# Fitting a nanobody to the helices of Smc

The target, from the chromosome partition protein Smc of Polaromonas vacuolata: MHIPTGDTATQVASLNKILERNTFIEEAVSQSASEMLLINTVLKQEIPKVFQTGDVGQALQQSDALEGKLTQTAQNLAQINQTLSEEVKHRADLEQELAATKAALEQAQSKS

The starting nanobody: EVQLVESGGGLVQAGGSLRLSCVASGIILSFNALAWYRQPPGNERDWVATIAGDSAVYADSVKGRFTVSRDNAKNTLYLQMNSLEPEDTATYYCWDYFNQIWGQGTLVTVSS

In silico complex, binder last:
């Protein structure tokens, strides 16, 4: 059965676009997580502990929880992007093998 | 995988200066948060400073004496320590917030 080269090349191009977009999202989320970490660090240092109660304390706890969610999301996106990058490379390698196999077959057929 | 290696520690007299380096292997984004911690003998690790992007925050005990910076081209985090006091004696660690990885540490001893 002939493996369609056009479908594989189109899949690689589509995966590359997804990888580019997800890399941009990963960078944005990572920046947001880092900025939240800096903000939370300043707030915890500069707000006297006697005032870290009630509504202020709850806001600080929520800010810590949000920072954690952003960090985990950034780590998950990094893993997804690494897996996606590996898949793109694998499919690109298969495309090269197919092209080389086709060229070798054509050369062998023309020599006969 | 990210690995962190600290260097630049040693023996220094009170009032002196040292610059610590932390070299990272692997990918460090410019917005990734990197930090210095220190562990005085027989004590827990204490936060010293955090840098993310172009912003840095410092513990009150080191403000005005310590400066954190980084060189993204060299994947290196720096800690410039001035006006050192015996209380600054500790093993200094760098820490990667996103990868949750510590370096091995470098010992700073400040003699009176």
């Amino acid at each position: 059965m002939h493996i369609p080269t056009g479908d594989t090349a189109t899949q690689v191009a589509s995966l590359n676009k997804i990888l580019e977009r997800n890399t941009f999202i990963e960078e944005a989320v990572s920046q947001s997580a880092s900025e939240m970490l800096l903000i939370n660090t300043v707030l915890k240092q500069e707000i006297p502990k006697v005032f870290q109660t009630g509504d202020v304390g709850q806001a600080l706890q929520q800010s810590d929880a949000l920072e954690g969610k952003l960090t985990q999301t950034a780590q998950n996106l990094a893993q997804i992007n690494q897996t996606l990058s590996e898949e793109v490379k694998h499919r690109a390698d298969l495309e090269q093998e197919l092209a080389a196999t086709k060229a070798a077959l054509e050369q062998a057929q023309s020599k006969s | 995988e990210v690995q962190l290696v600290e260097s630049g520690g040693g023996l220094v007299q009170a009032g002196g200066s040292l610059r610590l380096s932390c070299v990272a292997s692997g990918i460090i984004l410019s917005f990734n948060a990197l930090a210095w911690y220190r562990q005085p003998p027989g004590n827990e690790r204490d936060w010293v400073a955090t840098i993310a992007g172009d912003s840095a925050v410092y513990a009150d005990s080191v403000k005005g004496r310590f400066t954190v910076s980084r060189d993204n081209a060299k994947n290196t985090l720096y800690l410039q320590m001035n006006s050192l006091e015996p209380e600054d004696t500790a093993t200094y660690y760098c820490w990667d917030y996103f990868n949750q990885i510590w370096g091995q540490g470098t010992l700073v001893t400040v003699s009176s």

The site is helical. The binder's CDR1 loop meets target Gln31 and Ser34, CDR2 and nearby framework residues follow the target from Leu38 to Glu46, and CDR3 reaches target Leu37 and the stretch from Glu67 to Gln75. Numbering is sequential along each chain, not by an antibody scheme.

All structures and binding changes here are computed, not measured. Each mutant is made from the running best and compared with it.

## 1. Positions 58 and 98

The binder gets histidine in place of Tyr58 and methionine in place of Phe98. Tyr58 has a backbone hydrogen bond to target Gln45; Phe98 has one to Gln75 and rests on Ala74. Does the pair favour binding or disfavour it?

Prediction: Favours it, and both mutations carry forward.

Both bonds survive, and Met98 adds target Ser30. Binder Ala33 now packs against target Ser34, and binder Tyr97 against the target's own Ala33. Flexible methionine may fit the helices better, though either mutation could be responsible.

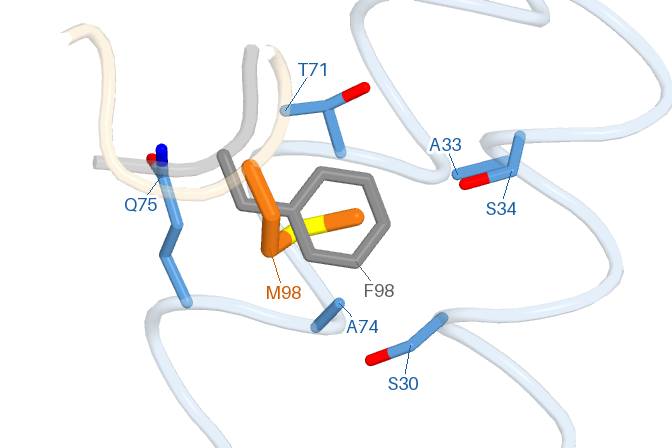
Methionine (orange) in place of binder Phe98 (gray), with target residues in blue, including Ser30, Ala74 and Gln75. The close-ups each come from a single predicted structure, whose polar contacts are dashed; a bond that most other predictions lack is treated as absent in the text.

## 2. Position 98

Met98 touches target Ser30 and Ala74 and has a backbone bond to Gln75. With asparagine in place of Met98, should the mutant bind worse than the running best?

Prediction: Yes, far worse.

No reliable bound structure emerges. A short, polar amide probably cannot replace the nonpolar packing of methionine or phenylalanine.

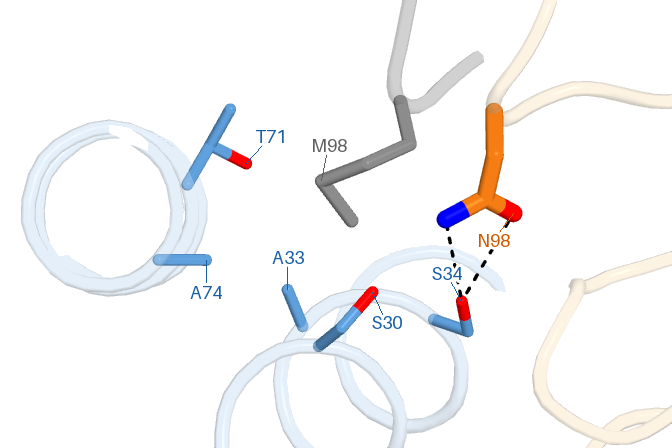
Asparagine in place of Met98, near target Ser30, Thr71 and Ala74.

## 3. Positions 57 and 97

Val57 touches target Val42. Tyr97 lies against target Ala33 and Leu37 and hydrogen-bonds to Glu67 and Thr71. With phenylalanine in place of both Val57 and Tyr97, is binding tightened or loosened?

Prediction: Greatly loosened, by the look of it.

The binder's placement becomes uncertain. Losing tyrosine's hydrogen-bonding hydroxyl could be to blame, as could crowding at 57.

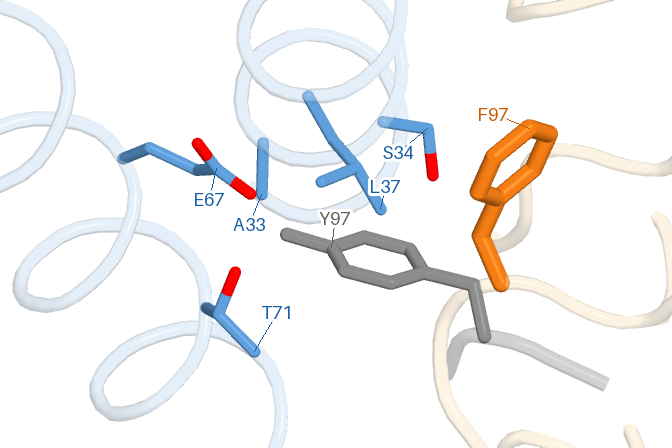
Phenylalanine in place of Tyr97, near target Leu37, Glu67 and Thr71.

## 4. Positions 29 and 31

CDR1 takes valine in place of Leu29 and glutamine in place of Phe31. Both old residues touch target Glu27; Phe31 also covers Ser30 and Gln31 and has a backbone bond to Ser34. Is binding favoured or disfavoured?

Prediction: Disfavoured.

Val29 makes no lasting contact, and Gln31 only grazes the target. Binder Ala52 gains target Ser34, while Tyr97 loses target Ala33. The loop probably sits less snugly.

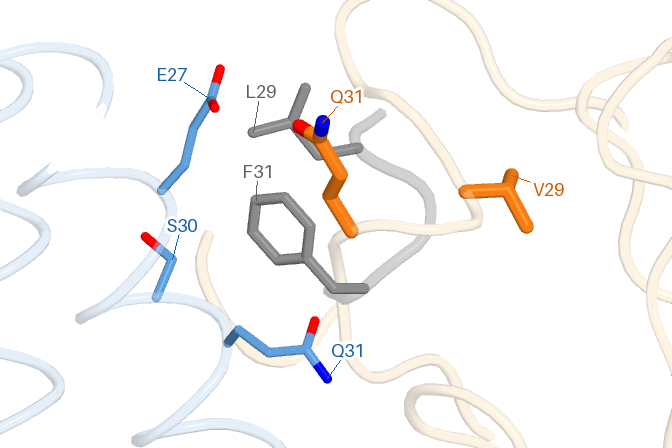
Valine in place of Leu29 and glutamine in place of Phe31, near target Glu27, Ser30 and Gln31.

## 5. Positions 31 and 33

This mutant has arginine in place of Phe31 and threonine in place of Ala33, both of which make backbone bonds to target Ser34. Should it bind worse than the running best?

Prediction: Yes, much worse.

Arg31 forms salt bridges with target Glu26 and Glu27, and Thr33 hydrogen-bonds to Ser34. Both backbone bonds disappear, however, and salt bridges that compete with water may be poor compensation.

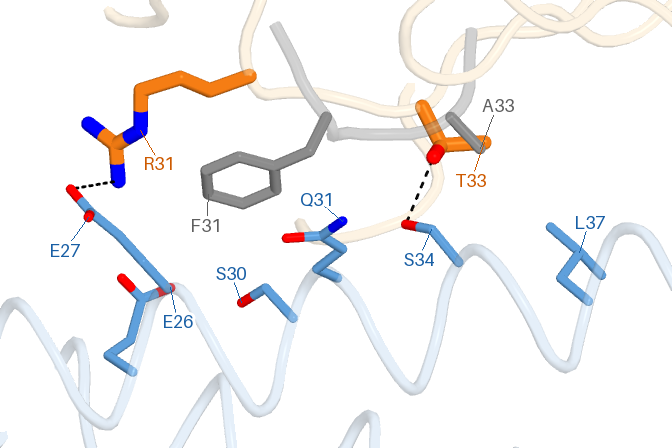
Arginine in place of Phe31 and threonine in place of Ala33, near target Glu26, Glu27 and Ser34.

## 6. Position 54

Asp54, in CDR2, has no consistent contact with the target. Does serine in place of Asp54 tighten binding or loosen it?

Prediction: Seemingly neither, so Asp54 stays.

Serine finds no steady partner either, which probably explains why removing the charge matters little.

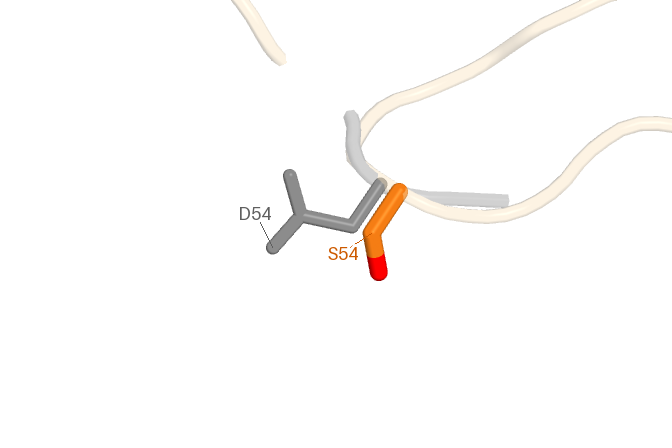
Serine in place of Asp54, with no target residue close enough to draw.

## 7. Positions 31 and 59

Phe31 covers target Glu27, Ser30 and Gln31, while Ala59 brushes Gln45. Do glycine in place of Phe31 and arginine in place of Ala59 favour binding or disfavour it?

Prediction: Neither, it seems, and the pair is not kept.

Gly31 loses the ring's packing but retains the backbone bond to target Ser34, and Arg59 only brushes Gln45. The bond may matter more than the ring, unless arginine offsets a loss.

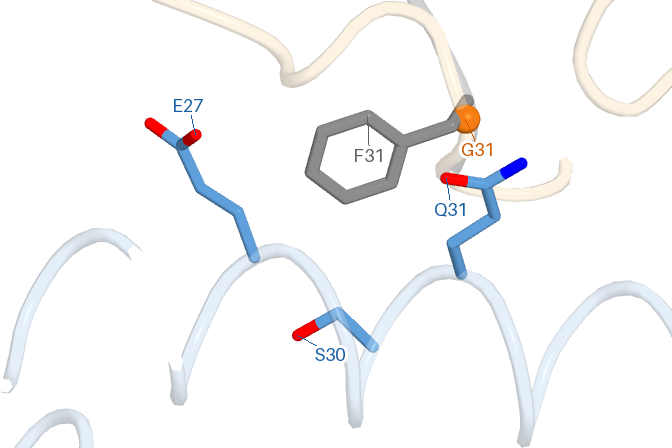
Glycine in place of Phe31, near target Glu27, Ser30 and Gln31.

## 8. Positions 97 and 100

CDR3 takes histidine in place of Tyr97 and lysine in place of Gln100. Tyr97 bonds to target Glu67 and Thr71, while Gln100 skims Gln75. Should this mutant bind worse?

Prediction: No, it should bind better, and it becomes the running best.

His97 keeps target Leu37 and the Glu67 bond but gives up Ala33 and Thr71. Lys100 skims target Thr71 and Gln75, and binder Ala52 gains Ser34. A smaller ring or added positive charge might suit this acidic target, but the contacts offer no clear explanation.

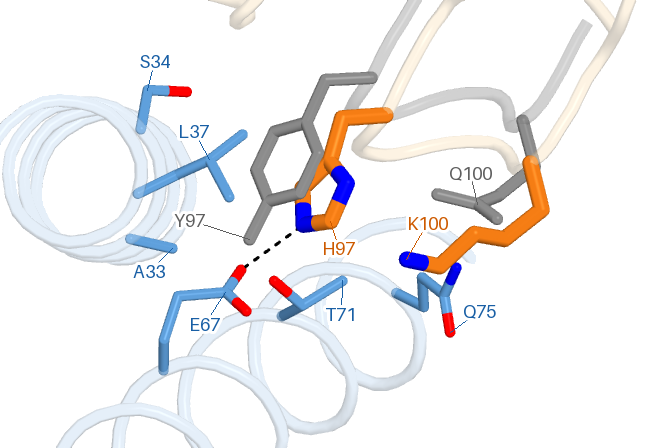
Histidine in place of Tyr97 and lysine in place of Gln100, near target Leu37, Glu67, Thr71 and Gln75.

## 9. Position 50

Thr50, in CDR2, rests on target Leu38. With lysine in place of Thr50, is binding tightened or loosened?

Prediction: Tightened, by the look of it. Lys50 joins the running best.

Lysine trades Leu38 for packing and a hydrogen bond at target Thr41, and binder Trp47 gains Gln45. Its long carbon chain probably supplies both reach and a packing surface.

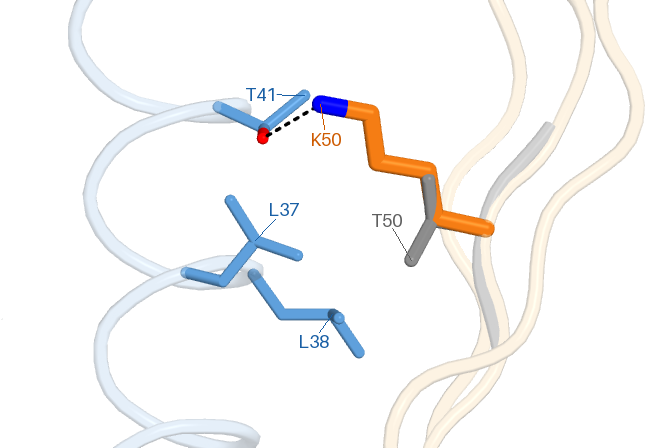
Lysine in place of Thr50, near target Leu37, Leu38 and Thr41.

## 10. Position 55

Ser55, in CDR2, only just reaches target Leu38. Does glutamine in place of Ser55 favour binding or disfavour it?

Prediction: Apparently neither, so Ser55 stays.

The longer side chain still only grazes Leu38, suggesting that this position is peripheral.

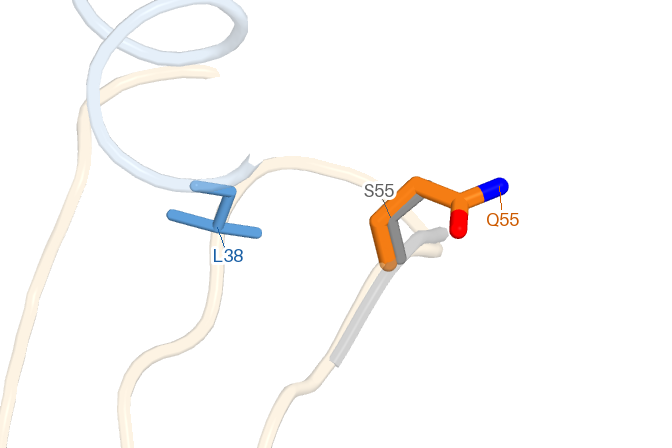
Glutamine in place of Ser55, near target Leu38.

## 11. Positions 33 and 57

Binder Ala33 nestles against target Ser34, and Val57 against Val42. With serine in place of Ala33 and threonine in place of Val57, should binding be worse?

Prediction: Yes, far worse than the running best.

No convincing docked arrangement appears. Both mutations add a hydroxyl with little change in size, and burying either without a partner could be costly.

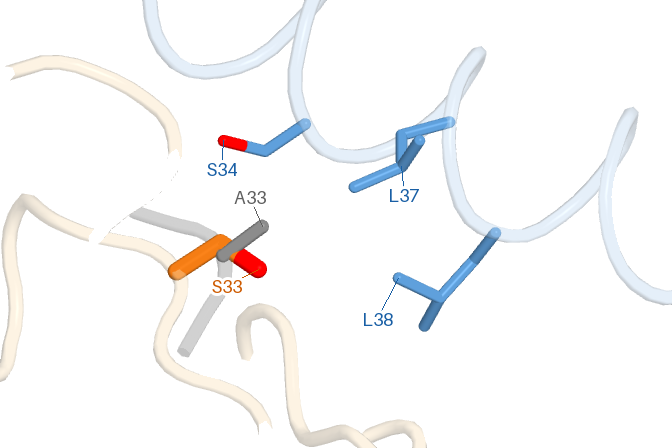
Serine in place of Ala33, overlaid on the earlier design's pose, near target Ser34, Leu37 and Leu38.

## 12. Positions 31 and 97

Phe31 covers target Glu27, Ser30 and Gln31; His97 touches Leu37 and bonds to Glu67. Do tyrosine in place of Phe31 and arginine in place of His97 tighten binding or loosen it?

Prediction: They appear to loosen it sharply.

The complex is too uncertain to assign contacts. Arginine may fit poorly where a ring sits, despite the nearby glutamate, but tyrosine could also contribute.

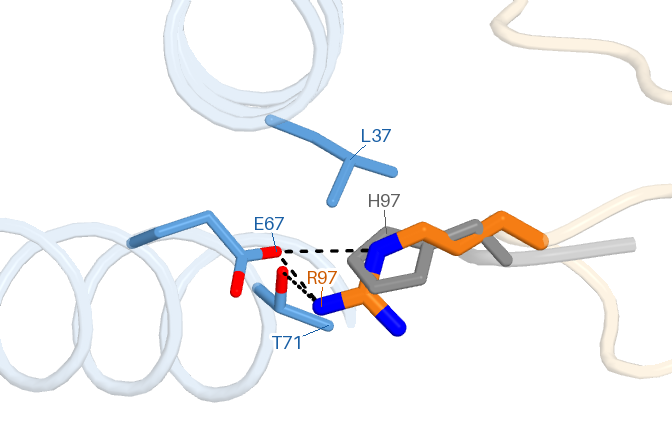
Arginine in place of His97, near target Leu37, Glu67 and Thr71.

## 13. Position 50

Lys50 lies against target Thr41 and hydrogen-bonds to it. Is binding favoured or disfavoured by glutamine in place of Lys50?

Prediction: Strongly disfavoured.

Gln50 keeps the bond but shifts its packing to target Leu37. In CDR1, Leu29 loses target Glu27, and Phe31 loses Ser30 and Gln31. The bond alone seems insufficient; lysine's length or charge may help seat the whole binder.

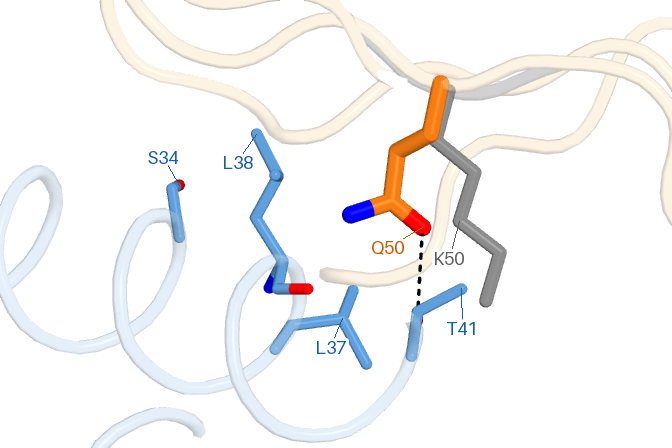
Glutamine in place of Lys50, near target Leu37, Leu38 and Thr41.

## 14. Positions 31 and 51

This mutant carries aspartate in place of Phe31, which covers target Glu27, Ser30 and Gln31, and glutamate in place of Ile51, which skims Leu38. Should it bind worse than the running best?

Prediction: Yes, by a wide margin.

The binder cannot be placed reliably. Asp31 may repel target Glu27, and a charge replacing nonpolar Ile51 could disturb CDR2.

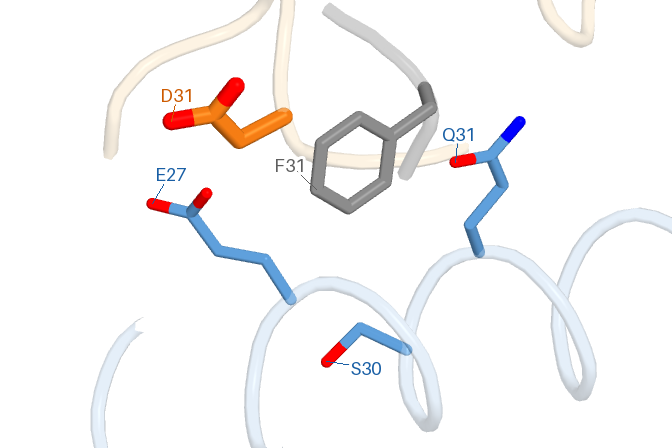
Aspartate in place of Phe31, overlaid on the earlier design's pose, near target Glu27, Ser30 and Gln31.

## 15. Positions 31 and 50

Phe31 has its backbone bond to target Ser34, and Lys50 holds Thr41. With asparagine in place of Phe31 and threonine in place of Lys50, is binding tightened or loosened?

Prediction: Much loosened, it seems.

Asn31's backbone bond goes to target Ser30 instead, and Thr50 returns to Leu38. Binder Leu29, Trp47 and Met98 all lose some packing. Undoing the favourable lysine probably explains part of the drop.

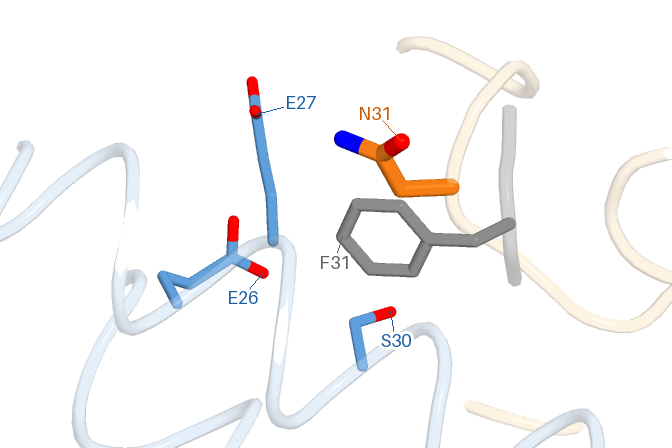
Asparagine in place of Phe31, with the old binder overlaid on the new pose, near target Glu26, Glu27 and Ser30.

## 16. Positions 52 and 57

Ala52 sits against target Ser34 and Leu38, and Val57 against Val42. Do isoleucine in place of Ala52 and leucine in place of Val57 favour binding or disfavour it?

Prediction: They disfavour it heavily.

Ile52 adds target Leu37, Leu57 adds Leu38 and Thr41, and binder Ser55 settles on Leu38. But binder Ala33 loses its bond and packing with target Ser34, and Leu29 loses Glu27. Extra bulk in CDR2 may lever CDR1 away.

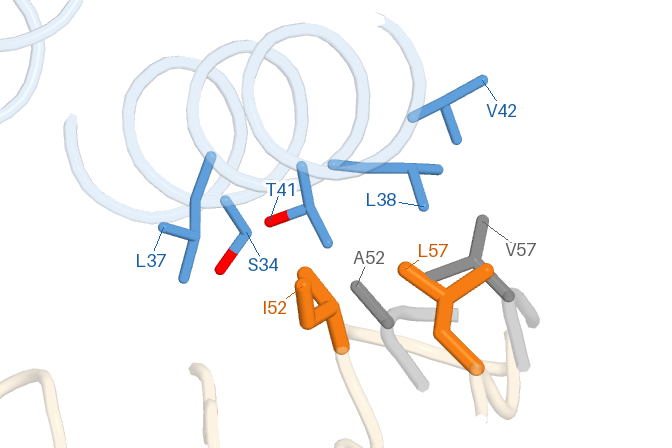
Isoleucine in place of Ala52 and leucine in place of Val57, near target Ser34, Leu37, Leu38, Thr41 and Val42.

## 17. Position 57

Val57 meets target Val42 in a nonpolar contact. With isoleucine in place of Val57, should the mutant bind worse?

Prediction: No, about the same. Val57 stays.

Ile57 adds target Leu38 and Thr41, and binder Lys50 gains Leu38, while Leu29 loses Glu27. These gains and losses may cancel.

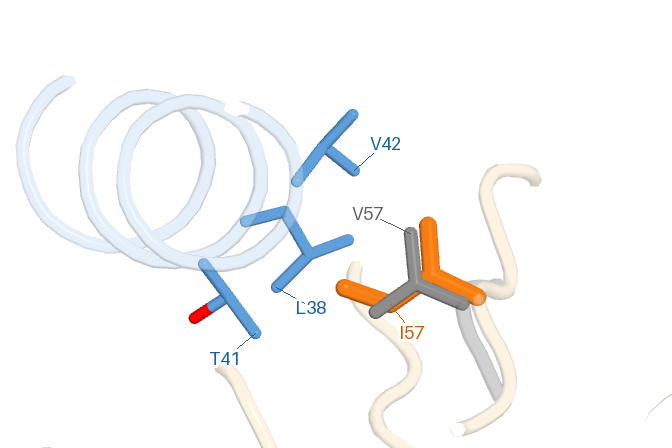
Isoleucine in place of Val57, near target Leu38, Thr41 and Val42.

## 18. Positions 31 and 50

Phe31 covers target Glu27, Ser30 and Gln31, and Lys50 holds Thr41. With tyrosine in place of Phe31 and arginine in place of Lys50, is binding tightened or loosened?

Prediction: Loosened, by the look of it.

Tyr31 preserves phenylalanine's contacts. Arg50 bonds to target Thr41 but leans on Leu37 and Leu38, while binder Leu29, Trp47 and Met98 lose some packing. Arginine's broad tip may shift the fit, though tyrosine's effect is not isolated.

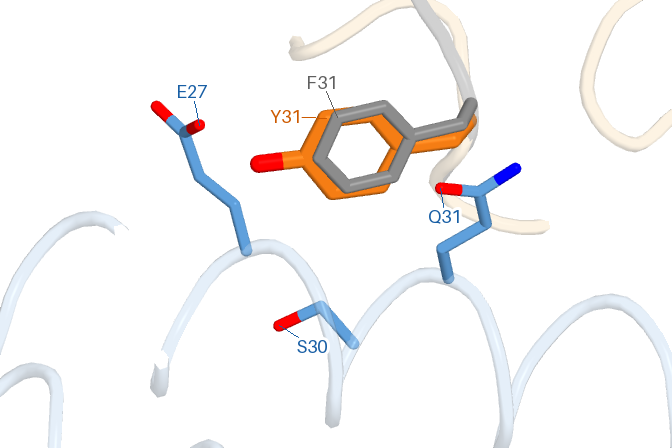
Tyrosine in place of Phe31, near target Glu27, Ser30 and Gln31.

## What this target wants

The overall best is mutant 9: EVQLVESGGGLVQAGGSLRLSCVASGIILSFNALAWYRQPPGNERDWVAKIAGDSAVHADSVKGRFTVSRDNAKNTLYLQMNSLEPEDTATYYCWDHMNKIWGQGTLVTVSS

It carries Lys50, His58, His97, Met98 and Lys100. Its interface is confidently modelled, and it is predicted to bind far better than the starting nanobody.

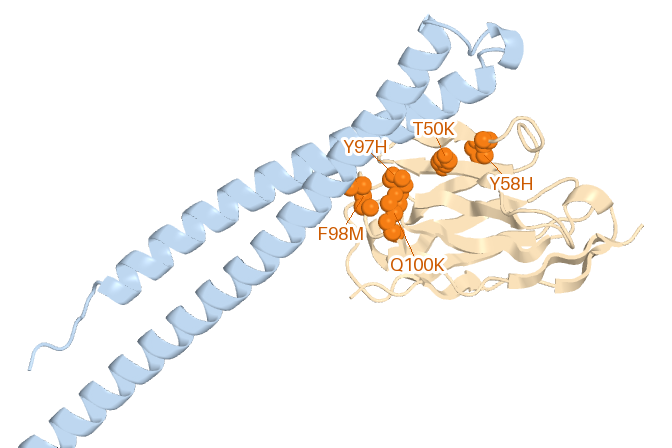
The final complex, with the target pale blue, the binder pale orange and side chains that differ from the start as orange spheres.

The predictions most clearly favour lysine at binder position 50, the only residue tried there that both packs against and bonds to target Thr41. In CDR3, they favour a nonpolar side chain such as methionine at 98 and, more tentatively, a ring at 97 that can hydrogen-bond to target Glu67. His58 and Lys100 arrive alongside other mutations, so their own value is unknown.

Around target Ser34, the favoured designs keep backbone bonds from binder positions 31 and 33, with small alanines at 33 and 52. Phenylalanine suits 31, though its ring may be dispensable. Valine or isoleucine suits 57, opposite target Val42. The binder's framework residues Trp47, Asp60 and Lys63 meet target Thr41, Gln45 and Glu46 but remain untested, while positions 54 and 55 seem tolerant.

The predictions argue against glutamine at 50 and asparagine at 98. Paired mutations also suggest avoiding hydroxyls at 33 or 57, acids at 31 or 51, and bulk at 52. Above all, they disfavour new contacts that come at the cost of CDR1's backbone bonds to target Ser34.